# Side chains at the interface of a minibinder and VapC9

The target was the VapC9 PIN-like domain-containing protein.

Target sequence: MKKILLDANFLTIPYYFRIDIFEEIGKLMEEKYEMVTLDKIVEELERLAKKGGKSGVAAKIGLELIRKKKIKLIKTEGGRTDELIEKIANEDFIVATNDAELRRRLKGKGIKTIYLRAKKHLILG

Starting binder sequence: NEPPISKTDAIVMKRFFDIAKQLAIEAKTEPEKAQEAITVADIMKMYFGDHANDIINEVKRILQ

This is the structural model for those sequences.
């Protein structure tokens, strides 16, 4: 079963772009999948939520969507979130992220990603 | 038709409402927050459908 690992910047898409990322992921996937994220990604969203402003609202919405969709947390031992994603992701994973540098490194390892293109739609590649 | 709202969905929808309501109140002194409140309302409609209609209308009423 494929695991879709959701990065913090991906979870803020619904607020910034009014896209139902979960419906769109379902359209892209041709096999059974489950959604996961990292404890450190939740912590990142929590820090953004406390800072307030527009990014704080985006983070609050992302946190509530994690609850609504019952996205499971992978426990980690610290480090930067992009490095943790690279360490955890393998052939059973697809990484949902808008971080272009992370996407490039994952592609070099043969790990597929889901990302937002043209501020409009998700791409699996 | 639509299934009844789950316990989890009811809790999450209330938290969305609390976020939008606070933004709508703050918009009285920070006008840019009105659009943020509307955006949260749009997301509530996206994920909760017609279950969110009364709450969305209340957010819009506060913004008036």
């Amino acid at each position: 079963m494929k695991k879709i690992l959701l990065d913090a910047n991906f979870l803020t898409i619904p607020y910034y772009f009014r896209i139902d990322i979960f419906e769109e992921i379902g359209k892209l996937m041709e096999e059974k999948y489950e959604m996961v994220t990292l404890d450190k990604i939740v912590e990142e969203l929590e820090r953004l939520a406390k800072k307030g402003g527009k990014s704080g609202v985006a983070a609050k919405i992302g946190l509530e969507l994690i609850r609504k969709k019952k996205i499971k947390l992978i426990k980690t031992e610290g480090g930067r979130t992009d490095e943790l994603i690279e360490k955890i992701a393998n052939e059973d994973f697809i990484v949902a992220t808008n971080d272009a540098e992370l996407r490039r490194r994952l592609k070099g390892k043969g790990i597929k990603t889901i990302y937002l293109r043209a501020k409009k739609h998700l791409i699996l590649g | 038709n639509e299934p009844p709202i789950s316990k989890t969905d009811a809790i999450v929808m209330k938290r969305f409402f609390d976020i939008a309501k606070q933004l709508a109140i703050e918009a009285k002194t920070e006008p840019e927050k009105a659009q943020e409140a509307i955006t949260v309302a749009d997301i509530m409609k996206m994920y909760f459908g017609d279950h969110a209609n009364d709450i969305i209308n209340e957010v819009k009423r506060i913004l008036q």

All structures and binding changes here were computed by a model that judged predicted interfaces, and none was measured.

## Contacts along the target helix from V57 to K68

Trial 1 changed L to F at position 23, and the predicted verdict was a large impairment. Both side chains, on binder helix 1, rested against target V57, but in the variant binder V40 lost target Y15 and I61. The bulkier ring may have disturbed the neighbouring packing. The starting design remained the parent, the best design so far, on which each next trial was built.

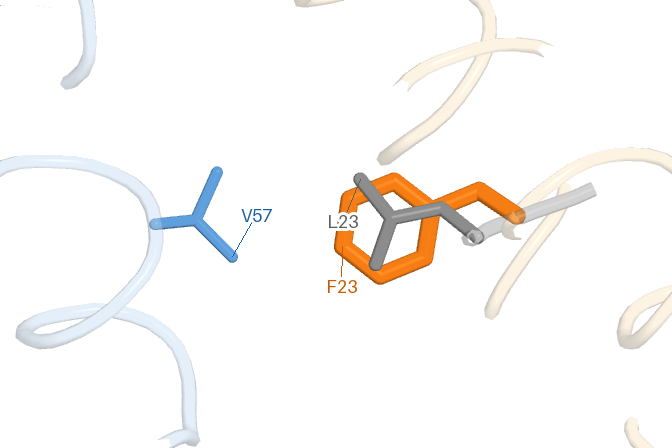
L to F at position 23 beside target V57, with the old side chain gray, the new one orange and target residues blue. Dashes in these pictures mark polar contacts in a single prediction; some don't hold up in repeat predictions, and the text doesn't count them.

Trial 2 combined T to W at position 8 with V to K at position 12, and there was reason to expect far weaker binding. Binder W8 only grazed target K70, where T8 had sat snugly, while binder K12 kept target R67 and K68 but lost E64. A lysine beside positive residues was plausibly unfavorable, though neither mutation was tested alone.

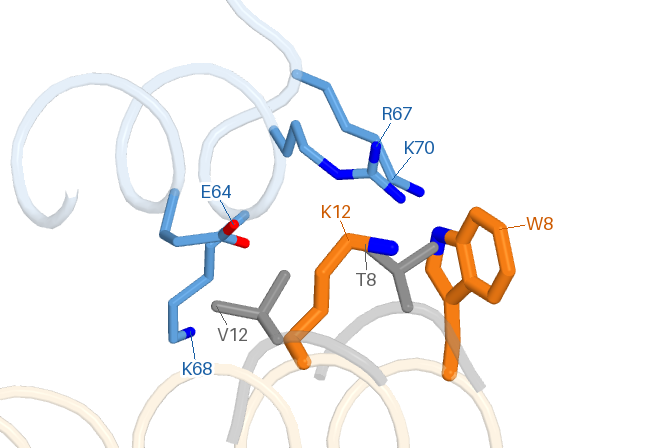
T to W at position 8 and V to K at position 12, with target E64, R67, K68 and K70.

In trial 3 the binder carried R to V at position 15 and F to Q at position 48; predicted affinity fell far below the parent's. Binder R15 had formed a salt bridge with target E64, whereas V15 lay against target I61, E64, L65 and K68 in a shifted pose. On helix 2, Q48 did not maintain the contact of F48 with target K68. Either change could have been responsible.

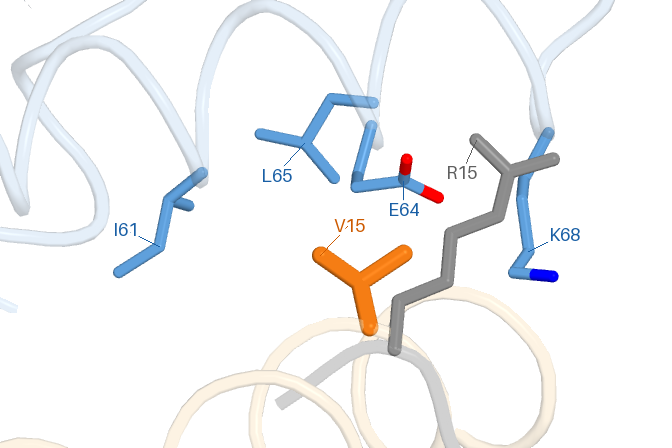
R to V at position 15, with the old binder laid onto the new pose near target I61, E64, L65 and K68.

## Helix 2 and the surface around target R18

Trial 4 assessed D to N at position 42, and the computed verdict was detrimental. The salt bridge from binder D42 to target R18 gave way to a glancing contact. Asparagine is about the size of aspartate but neutral, so the charge was probably what mattered.

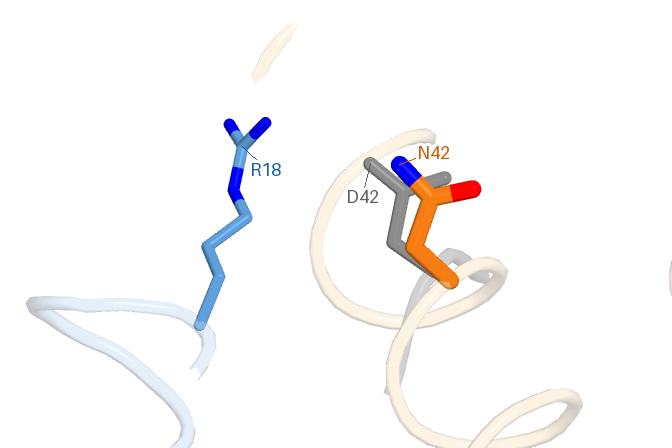
D to N at position 42 beside target R18.

When trial 5 introduced T to Y at position 39, the prediction was impaired binding. Binder Y39 still lay against target Y15 and R18, but lacked threonine's hydrogen bond to R18, and binder E36 lost its bond to target Y15. Tyrosine holds its hydroxyl much farther from the backbone, which probably did not suit this spacing.

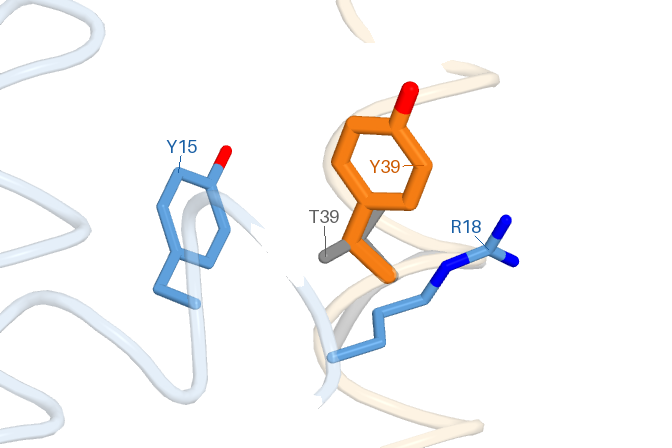
T to Y at position 39 with target Y15 and R18.

Trial 6 paired Q to F at position 35 with E to L at position 36, and binding was expected to be much weaker. In the parent, Q35 had skimmed target R18 and E36 had hydrogen-bonded to target Y15. The variant could not be placed reliably, so its contacts offered no explanation.

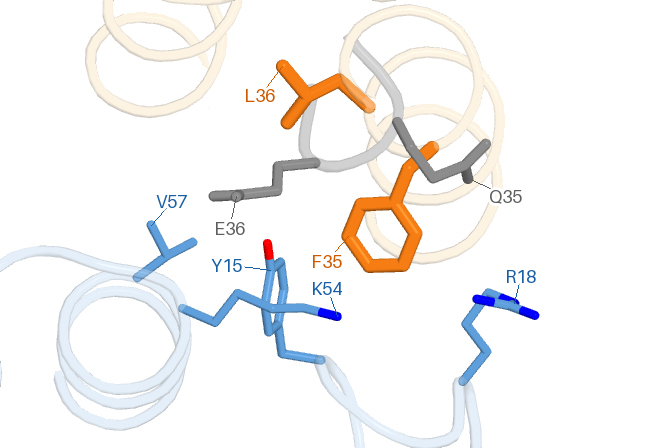
Q to F at position 35 and E to L at position 36, with target Y15, R18, K54 and V57.

The trial 7 variant had M to N at position 46; modelled affinity decreased relative to the parent. Binder M46 had stretched along target loop residues R18, I19 and D20, whereas N46 made a hydrogen bond to D20. That bond apparently did not repay the lost packing of a long, flexible, nonpolar side chain.

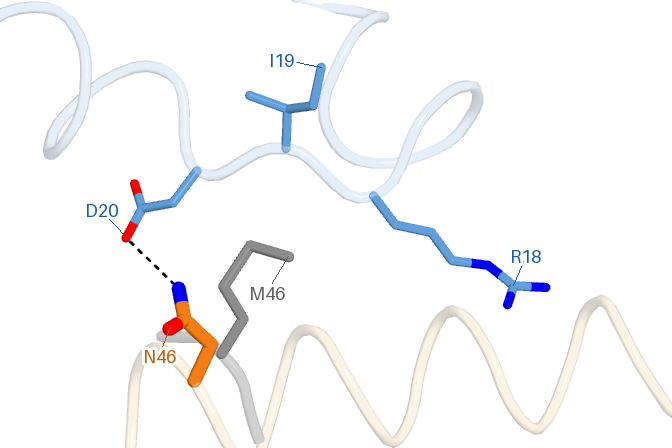
M to N at position 46 with target R18, I19 and D20.

Trial 8 tested I to V at position 19 with D to S at position 42, a pair predicted to be detrimental. Binder I19 had leaned on target K60, but the shorter V19 only brushed K60 and V57. Binder S42 lost the salt bridge to target R18, echoing trial 4, although the costs could not be separated.

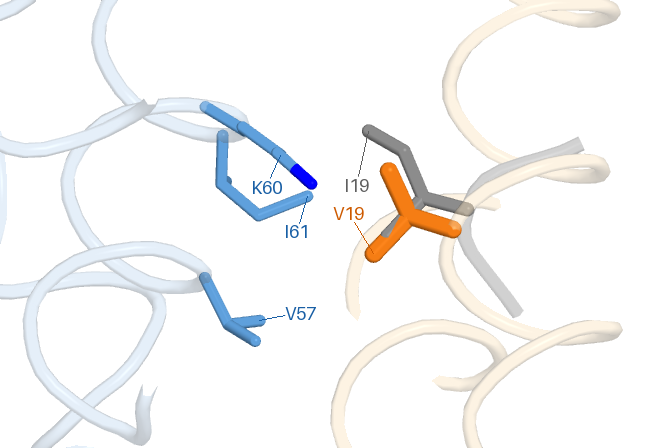
I to V at position 19 with target V57, K60 and I61.

With D to Y at position 42 and I to Y at position 43, the forecast in trial 9 was a large impairment. Binder Y42 found no lasting partner in place of target R18. Binder I43 had met target P14, Y15 and I61, but Y43 kept only P14, and binder M46 lost target R18 and I19. Crowding by the adjacent rings may have compounded the loss of charge.

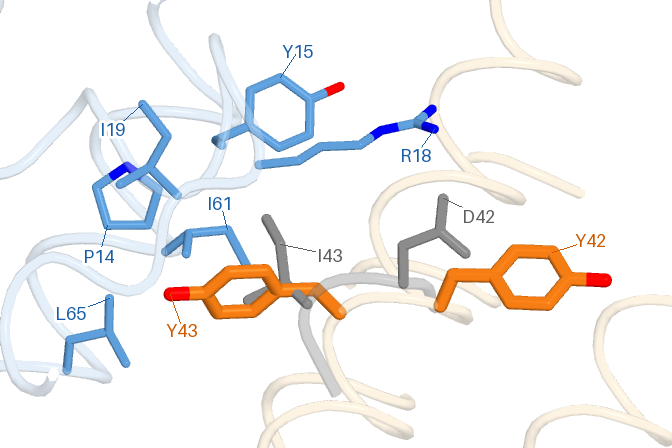
D to Y at position 42 and I to Y at position 43, with target P14, Y15, R18, I19, I61 and L65.

## The target helix from K54 to L65

Trial 10 changed F to Y at position 16, and there was reason to expect weaker binding. Binder F16 had nestled against target I61, E64 and L65. Y16 added a hydrogen bond to the backbone of I61 but lost L65. Burying a hydroxyl means stripping water from it, which may have cost more on this largely nonpolar patch than the bond returned.

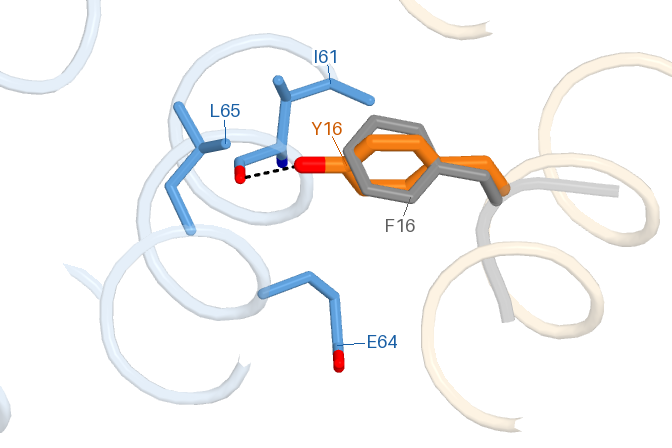
F to Y at position 16 with target I61, E64 and L65.

In trial 11 the binder carried E to Y at position 36 and F to Q at position 48; predicted affinity dropped sharply. Binder position 36 traded its hydrogen bond to target Y15 for packing against target K54, while binder Q48 scarcely reached target K68. Q48 had also featured in trial 3, making it a suspect, but neither trial isolated it.

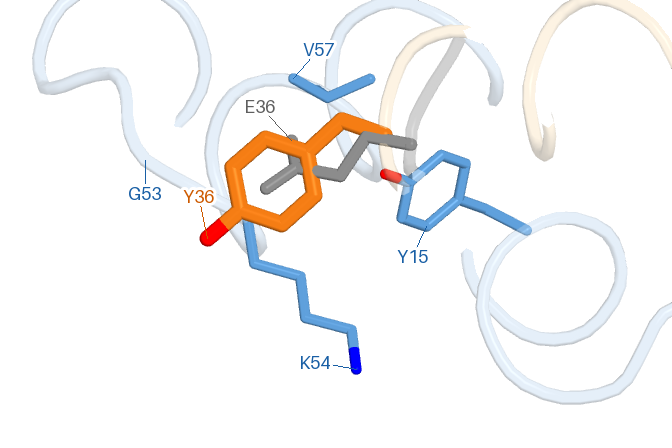
E to Y at position 36 with target Y15, G53, K54 and V57.

Trial 12 assessed V to I at position 12 with I to G at position 43, and the computed verdict was strongly detrimental. Binder V12 had contacted target E64, R67 and K68, and binder I43 target P14, Y15 and I61. No trustworthy arrangement emerged for the variant. Glycine tends to destabilize helices, which was one possible cause.

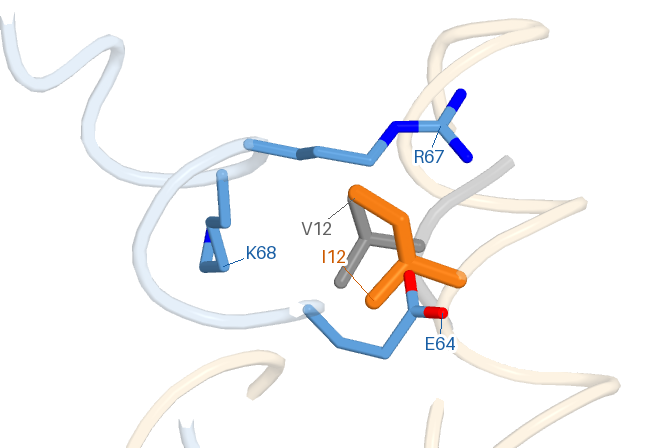
V to I at position 12 with target E64, R67 and K68.

When trial 13 introduced E to W at position 36, the predicted verdict was improvement. Binder E36 had hydrogen-bonded to target Y15, whereas W36 lay across target G53 and K54. Glycine leaves its backbone exposed and lysine has a long hydrocarbon stem, so together they plausibly suited a broad ring. This variant became the parent.

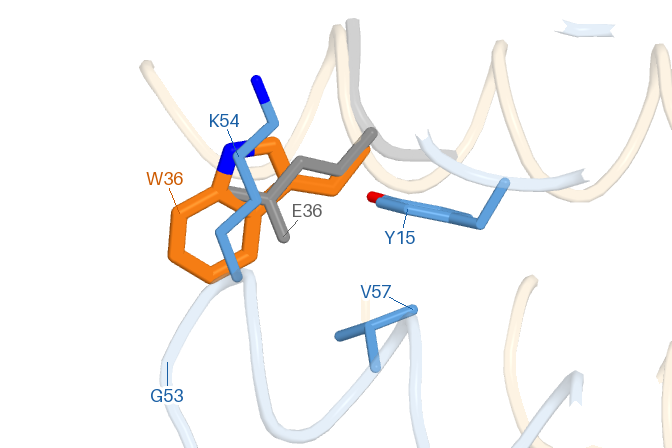
E to W at position 36 with target Y15, G53, K54 and V57.

Trial 14 changed L to V at position 23, and binding was expected to be about as strong as before. Binder V23 kept only a faint contact with target V57. Taken with trial 1, this suggested that the position tolerated trimming better than added bulk. The parent kept L23.

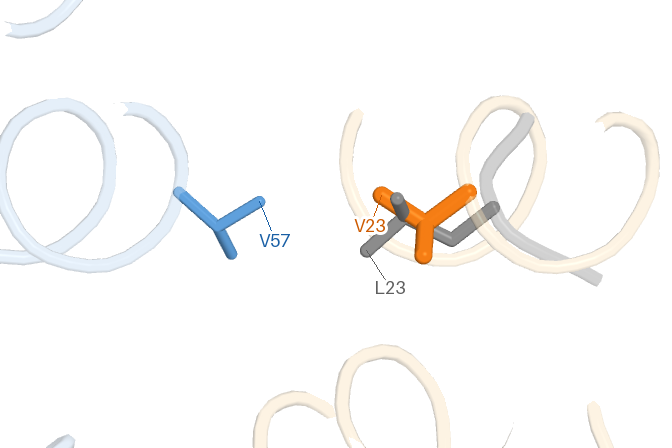
L to V at position 23 beside target V57.

The trial 15 variant had W to Q at position 36; computed affinity fell below the parent's. Binder Q36 merely skirted target Y15, G53, K54 and V57, supporting the inference that the ring's close fit on G53 and K54 was useful. W36 stayed.

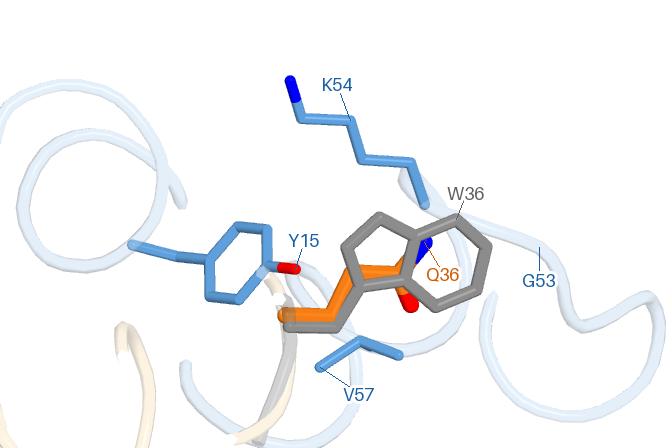
W to Q at position 36 with target Y15, G53, K54 and V57.

## The surroundings of target K68

Trial 16 tested F to E at position 48, which was predicted to be highly detrimental. Binder F48 had rested on target K68, and with E48 the complex could not be modelled with confidence. Although glutamate can pair with lysine, this site seemed to prefer a nonpolar ring, in keeping with both Q48 variants.

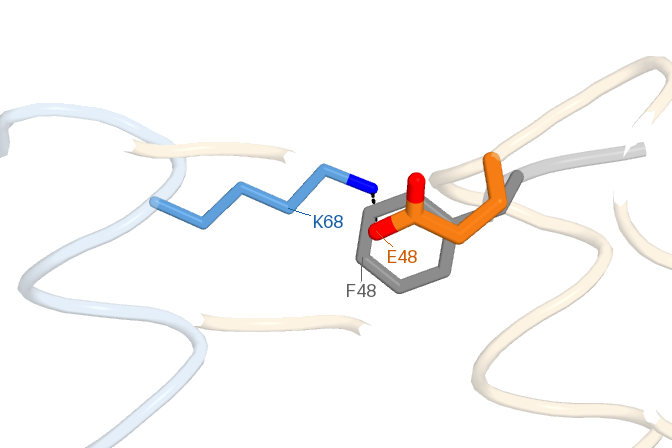
F to E at position 48 beside target K68.

With I to A at position 43 and Y to F at position 47, the forecast in trial 17 was improvement. Binder A43 had no persistent contact in place of those with target P14, Y15 and I61. Binder F47 lost the hydrogen bond to target D20 and the contact with K69, but still lay against D20, F22, L65 and K68 and now reached P14. Binder W36 also gained a backbone hydrogen bond with target Y15. The small alanine may have let the ring settle, but neither mutation could be credited alone. Both were carried into the new parent.

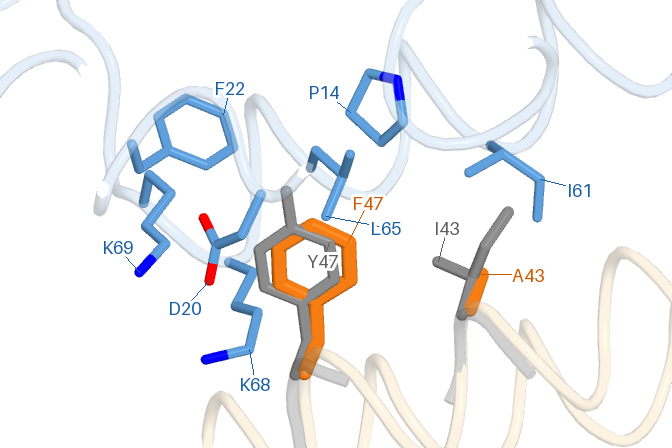
I to A at position 43 and Y to F at position 47, with target P14, D20, F22, I61, L65, K68 and K69.

Trial 18 combined D to V at position 42 with F to L at position 47, and there was reason to expect far weaker binding. The mutations removed the charge that had paired with target R18 and the ring beside target F22 and L65. The variant's placement was too uncertain to show what replaced those contacts.

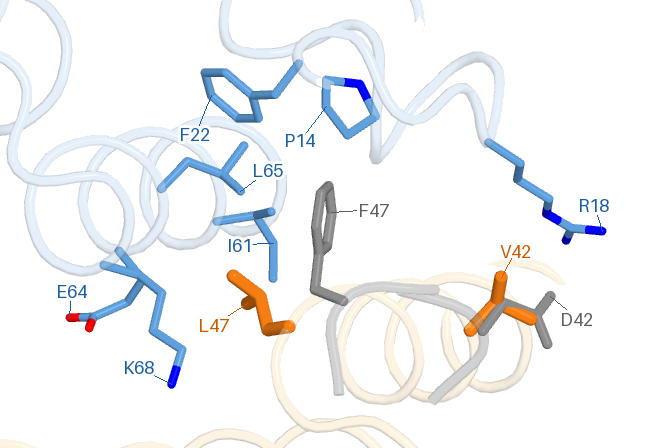
D to V at position 42 and F to L at position 47, with target P14, R18, F22, I61, E64, L65 and K68.

In trial 19 the binder carried D to N at position 9; predicted affinity roughly matched the parent's. Binder N9 stayed against target K68 but lost the salt bridge. The same substitution had been costly at position 42, so these salt bridges apparently differed in worth. The parent kept D9.

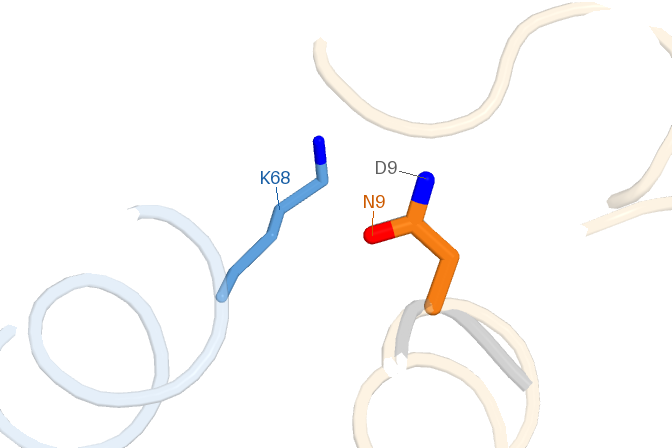
D to N at position 9 beside target K68.

## The whole interface

The best design came from trial 17 and was predicted to bind far better than the start. It carried E to W at position 36, I to A at position 43 and Y to F at position 47.

Final binder sequence: NEPPISKTDAIVMKRFFDIAKQLAIEAKTEPEKAQWAITVADAMKMFFGDHANDIINEVKRILQ

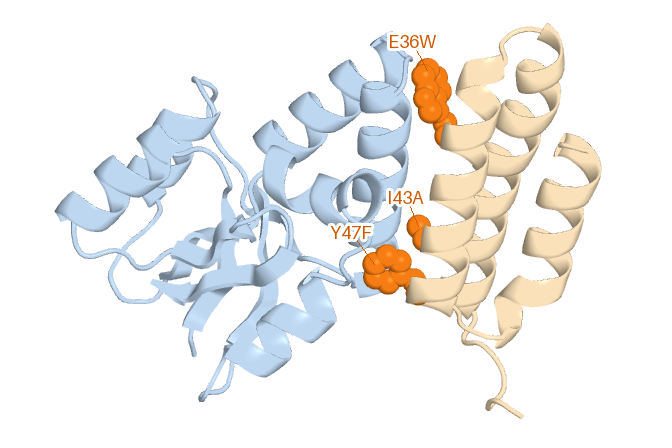
The final complex, with the target pale blue, the binder pale orange and the side chains that differ from the start as orange spheres.

The predictions favored a binder with broad nonpolar side chains: F16 on target I61 and L65, W36 on target G53 and K54, M46 along the target loop from R18 to D20, and F48 on target K68. Binder F47 beside a small A43 was favored as a pair. Among polar contacts, they favored a negative charge at binder position 42 and a short hydrogen-bonding side chain at 39, both facing target R18. The charge at binder position 9 and the full length of L23 appeared dispensable.

In the binder, the predictions argued against phenylalanine at 23, tyrosine at 16 or 39, a neutral residue at 42, and polar replacements for W36, M46 or F48. At positions 16 and 46, they preferred keeping the nonpolar packing to trading it for a new hydrogen bond.